Designing a helical minibinder for an Fe/B12 periplasmic-binding domain-containing protein

How does a small helical protein cover a surface that mixes positive charge, hydrophobic side chains and exposed backbone? This site, on an Fe/B12 periplasmic-binding domain-containing protein from Solirubrobacterales, presents all three, and any polar group buried there gives up water and needs a new partner. Every structure and binding outcome here is computed, not measured.

Target sequence: MAPTALRTIAATAVALALGAAAADAAPRRVVALTPFTANTAARIGLTPIAIGQTLGGQDRFAPELRGVPRLALSHPSGPNIEQLAARRPQLVLSAPVWRKGHGAMRRLKMPVLESEPRTVAQVATQTRRIGRALGRSAAANRRAAFIDRRVAAITRGIRRRPTVLLVLGVGRTSYAMLANSWGGDVVRRAGGRLLTQGLRAGDGYARISDEAVVARNPDIIIAVPHGESKDYARQAAYLRTKAGWRTTRAARNGRVYVATGNSLLQPYDDVYLTIRDVRRLFLKNL

Starting binder: MTKEEFLEVAEDNLEYIEELYEEIKEEMKDKKEMEKLKKLYDKYMKFFKAEIKEYKESDDDDDDEELQDDMMANLFNMSYFINHLKSILSKLKS

The 94-residue binder meets the target with three helices. Each step edits the current lead, initially this starting design, and edited positions always belong to the binder.

Step 1 is E66D/F76E/S79A, on helix 3. E66 forms a salt bridge with target R99, F76 rests against target H75, L168, H226 and L265, and S79 hydrogen-bonds to target H226 and the G171 backbone. In the model, the combination appears to compromise binding severely. No reliable pose emerges. Burying a carboxylate in place of the phenyl ring is a plausible cause, though the edits cannot be separated.

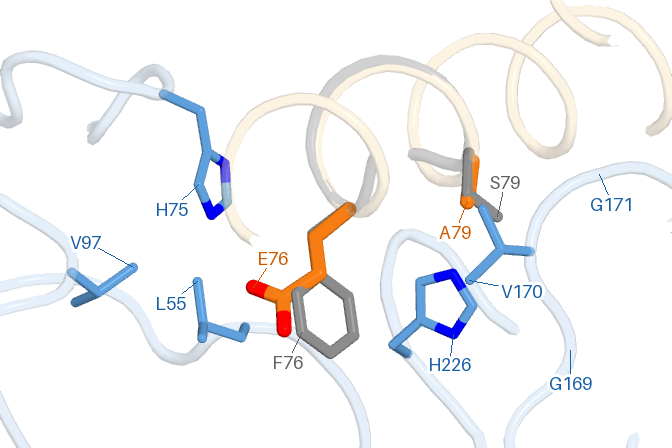
F76E and S79A overlaid on the earlier pose, with old side chains gray, new ones orange, and target residues including H75, V170 and H226 blue. In every panel, a dashed line is a polar contact in that particular model; a bond that most other predictions lack is treated as absent in the text.

Step 2 is Q68H/M72V/L75F, also on helix 3. Q68 lies against target G202 and D203, M72 meets target Y205, and L75 grazes target V170 and Y175. Our calculations indicate that these edits strongly disfavor complex formation. The binder cannot be placed with confidence. Shortening one side chain while enlarging its neighbor may spoil the fit.

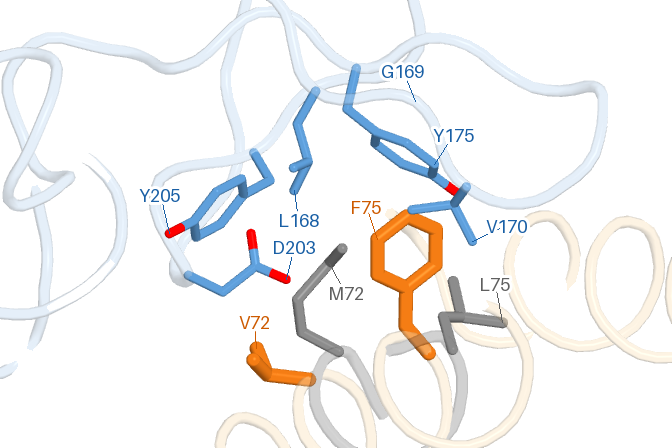
L75F and M72V overlaid on the earlier pose, near target V170, Y175 and Y205.

Step 3 is M1D/Q68K/S79E. The N-terminal M1 brushes the target loop that Q68 touches, while S79 sits against target V170 and H226. The variant is predicted to be less able to bind. D1 has no steady contact, K68 only skims target D203, and E79 keeps the backbone bond to target G171 but loses the bond to H226. A charge may be unwelcome at position 79.

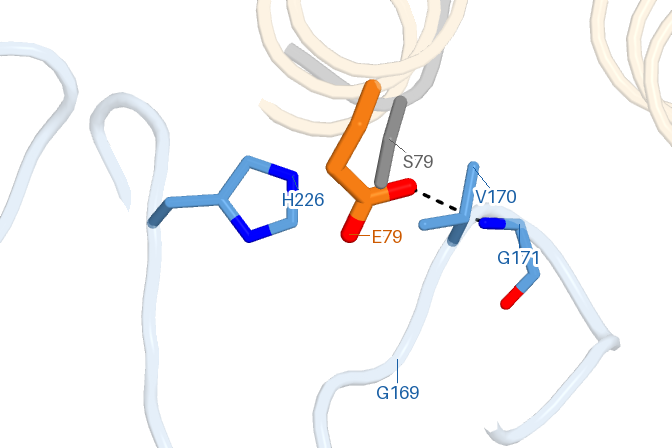
S79E with target G169, V170, G171 and H226.

Step 4 is E66S, replacing the glutamate paired with target R99. On this prediction, binding would be about the same. Serine hydrogen-bonds to that arginine, suggesting that the salt bridge is dispensable. The starting design remains the current lead.

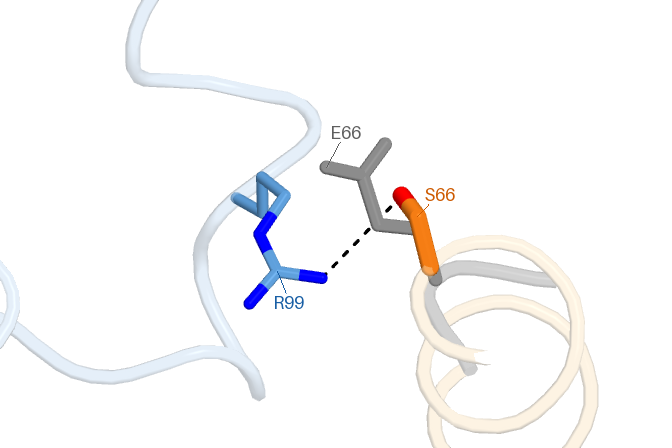
E66S with target R99.

Step 5 is Y44H/F48W/Y55R, on helix 2. Y44 grazes target S74, and the other two have no steady target contact. Compared with the current lead, this variant is predicted to enhance affinity greatly, and all three edits carry forward. H44 brushes target H75, while W48 and R55 still lack steady contacts. On helix 3, M72 reaches target D203, Y80 hydrogen-bonds to target Q53, and N77 switches its bond from the backbone of target H75 to the side chain. The edited residues' own contacts do not explain the gain, so the effect may be indirect.

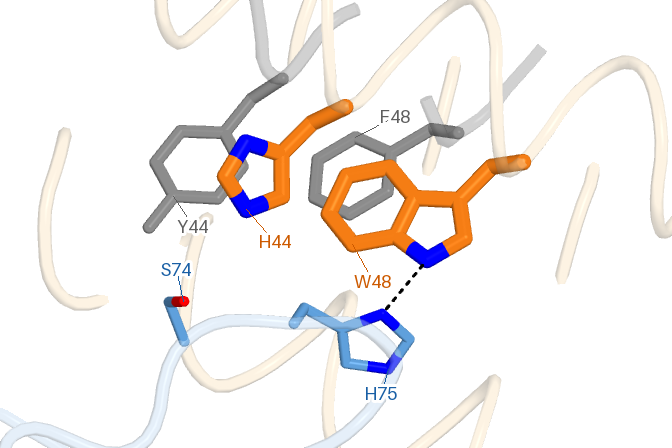
Y44H and F48W with target S74 and H75.

Step 6 is L75G/N77T/N83K, on helix 3. L75 lightly touches target V170 and Y175, while N77 and N83 hydrogen-bond to target H75 and H226, respectively. The prediction in short: likely much worse binding. There is no dependable pose to inspect, but glycine could destabilize the helix, and both histidines may lose a partner.

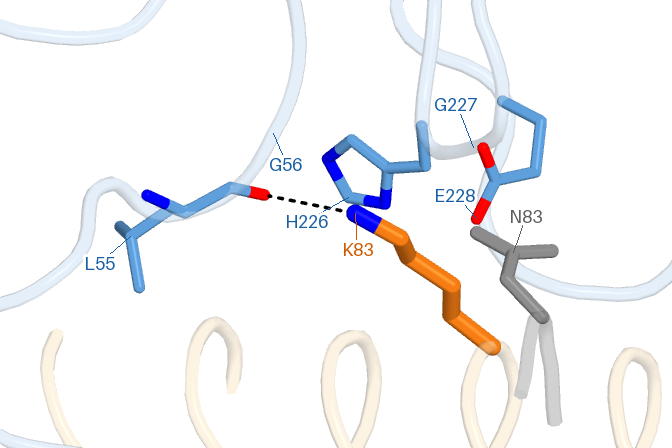
N83K near target H226, G227 and E228.

Step 7 is E51D, shortening a helix 2 residue that forms a salt bridge with target K100. In the model, this appears to weaken binding. Aspartate hardly reaches the lysine, so keeping the charge is probably not enough without the length.

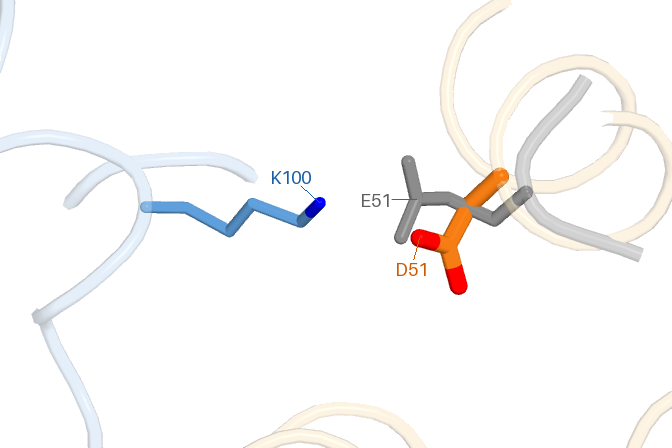
E51D with target K100.

Step 8 is E51L, which makes that same partner of target K100 hydrophobic. Our calculations indicate that it disfavors complex formation. Leucine finds no lasting target contact. Both replacements give up the salt bridge, which suggests that this pairing matters.

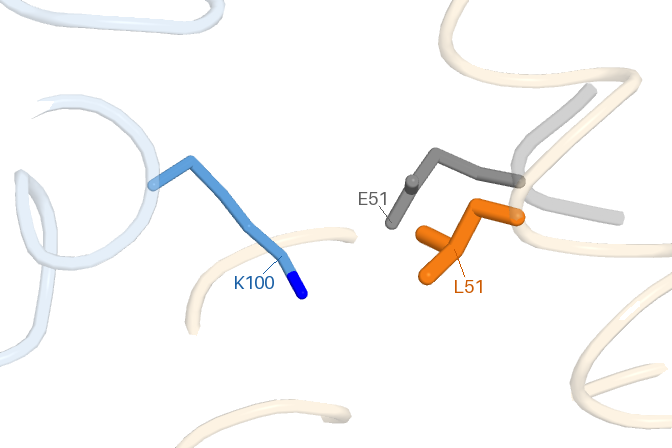
E51L with target K100.

Step 9 is F47L/W48Y/F76Y. On helix 2, F47 touches target P76 and W48 has no steady partner, while F76 nestles among target L55, H226 and L265. The variant is expected to be far less able to bind. Neither L47 nor Y48 holds a contact, Y76 lies against target H75 and L168 instead, and binder E51 loses its salt bridge. The added hydroxyl may suit this largely hydrophobic spot poorly, although it is not tested alone.

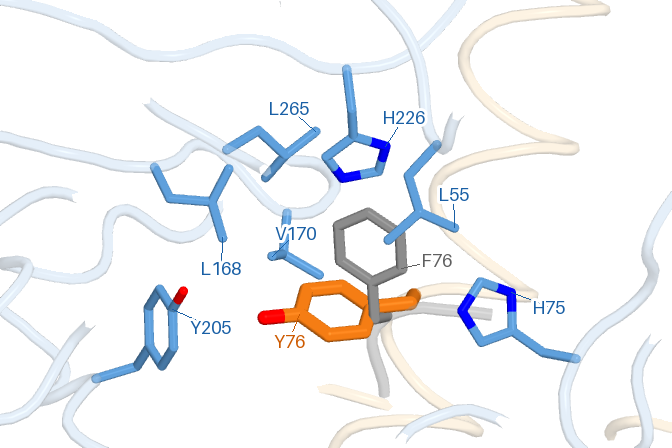
F76Y among target L55, H75, L168, H226 and L265.

Step 10 is F47V/A73N/S79N. F47 contacts target P76, A73 on helix 3 contacts target V97, and S79 bonds to target G171 and H226. On this prediction, binding would be little different, so the current lead stays. V47 loses its contact, N73 bonds to the backbone of target P96, and N79 keeps serine's bonds while adding one to the target G169 backbone. New hydrogen bonds may offset lost packing.

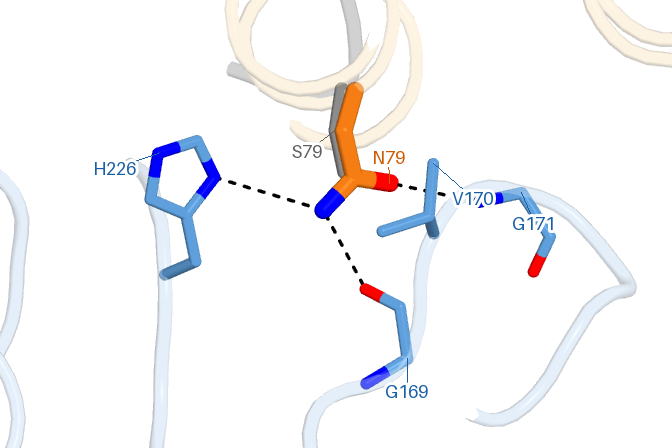
S79N with target G169, V170, G171 and H226.

Step 11 is E5V/N77E/Y80I. E5 on helix 1 hydrogen-bonds to target Y175, N77 to target H75, and Y80 to target Q53. Against the current lead, these edits are predicted to reduce affinity sharply. No trustworthy pose results, leaving the cause uncertain, but altering three hydrogen-bonding groups at once could be costly.

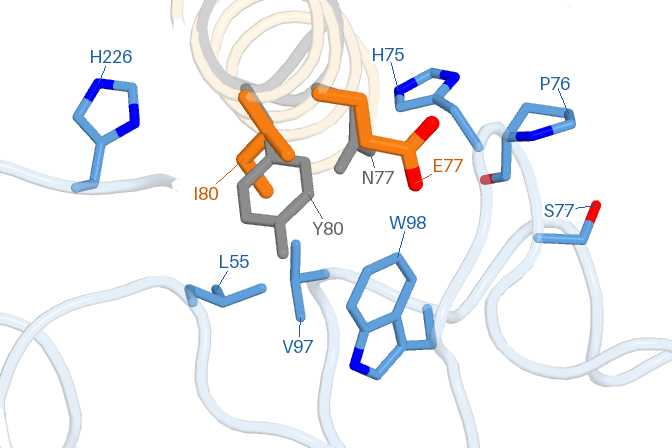
Y80I and N77E overlaid on the earlier pose, near target L55, H75, W98 and H226.

Step 12 is M72F, where the methionine touches target D203 and Y205. The prediction in short: likely better binding, and this variant becomes the current lead. Phenylalanine keeps both contacts and adds target L168, V170 and Y175, although binder H84 loses its bond to target E228. The broad ring probably covers the hydrophobic face of these strands more fully.

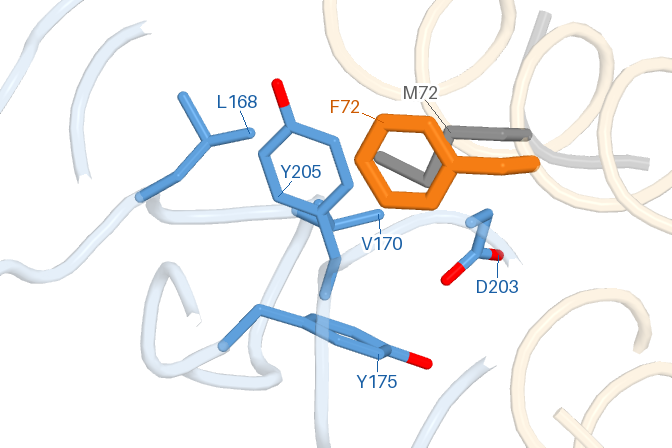
M72F among target L168, V170, Y175, D203 and Y205.

Step 13 is Y80W. The tyrosine bonds to target Q53 and leans on target L55, H226 and G227. In the model, the edit appears to compromise binding. Tryptophan touches target L55, H75 and G227 but gives up Q53 and H226. Extra ring area apparently cannot replace tyrosine's hydroxyl and fit.

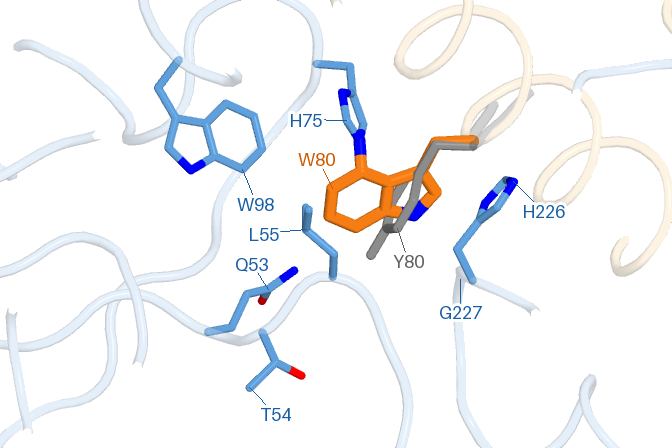
Y80W with target Q53, L55, H75, H226 and G227.

Step 14 is D69E, lengthening a helix 3 residue paired with target R118. Our calculations indicate that it is roughly neutral toward complex formation, and it is not kept. Glutamate bridges both target R99 and R118. The extra pairing may be offset by the cost of desolvating and ordering flexible side chains.

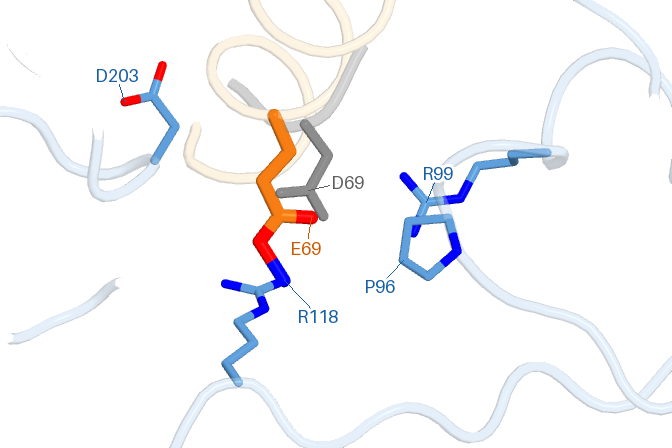
D69E with target P96, R99, R118 and D203.

Step 15 is N13Y/W48Q/N83Q. N13 on helix 1 skims target V170, G171 and R172. In the current lead, W48 touches and hydrogen-bonds to target H75, and N83 bonds to target H226. The variant is predicted to be less able to bind. The pose shifts: Y13 meets target V170 and Y175, Q48 loses contact, and Q83 bonds to the backbone of target T54 and G56. These new contacts seem not to repay those lost at the histidines.

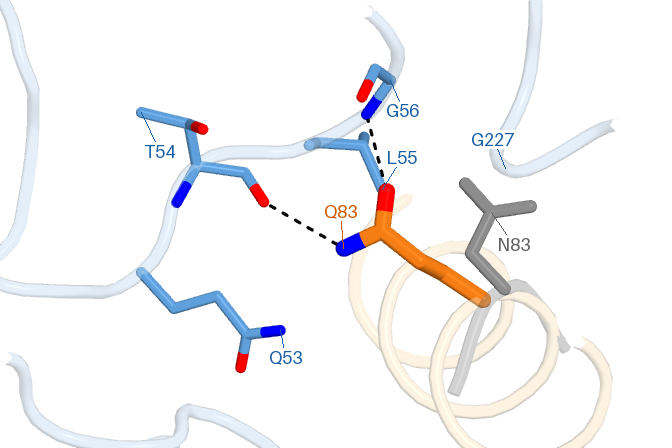
N83Q near target T54, L55 and G56, with the old binder overlaid on the new pose.

The best design overall carries Y44H/F48W/Y55R/M72F. Its interface is confidently modelled, and it is predicted to bind far better than the start.

Final binder: MTKEEFLEVAEDNLEYIEELYEEIKEEMKDKKEMEKLKKLYDKHMKFWKAEIKERKESDDDDDDEELQDDMFANLFNMSYFINHLKSILSKLKS

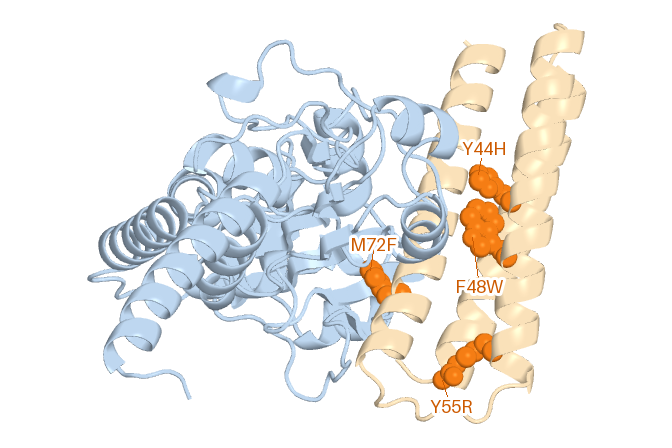
The final complex, with the target pale blue, the binder pale orange and side chains that differ from the start as orange spheres.

The predictions favor an aromatic center on binder helix 3: F72 over the target's hydrophobic strands, F76 among target L55, L168, H226 and L265, and Y80 bonding to target Q53. Around it they favor compact, neutral hydrogen-bonding residues, with N77 and N83 facing target H75 and H226, and serine or perhaps asparagine at 79 meeting the glycine backbones. On helix 2, H44, W48 and R55 are favored as a set, with no individual credit established.

At the rim, binder acids face target K100, R118, R172 and R207. Position 51 appears to need both glutamate's charge and its reach, whereas losing a salt bridge at 66 or adding one at 69 changes little. The predictions argue against tryptophan at 80 and, less certainly because the edits come in groups, against shrinking 72, making 76 more polar, putting acids at 77 or 79, or lengthening 83.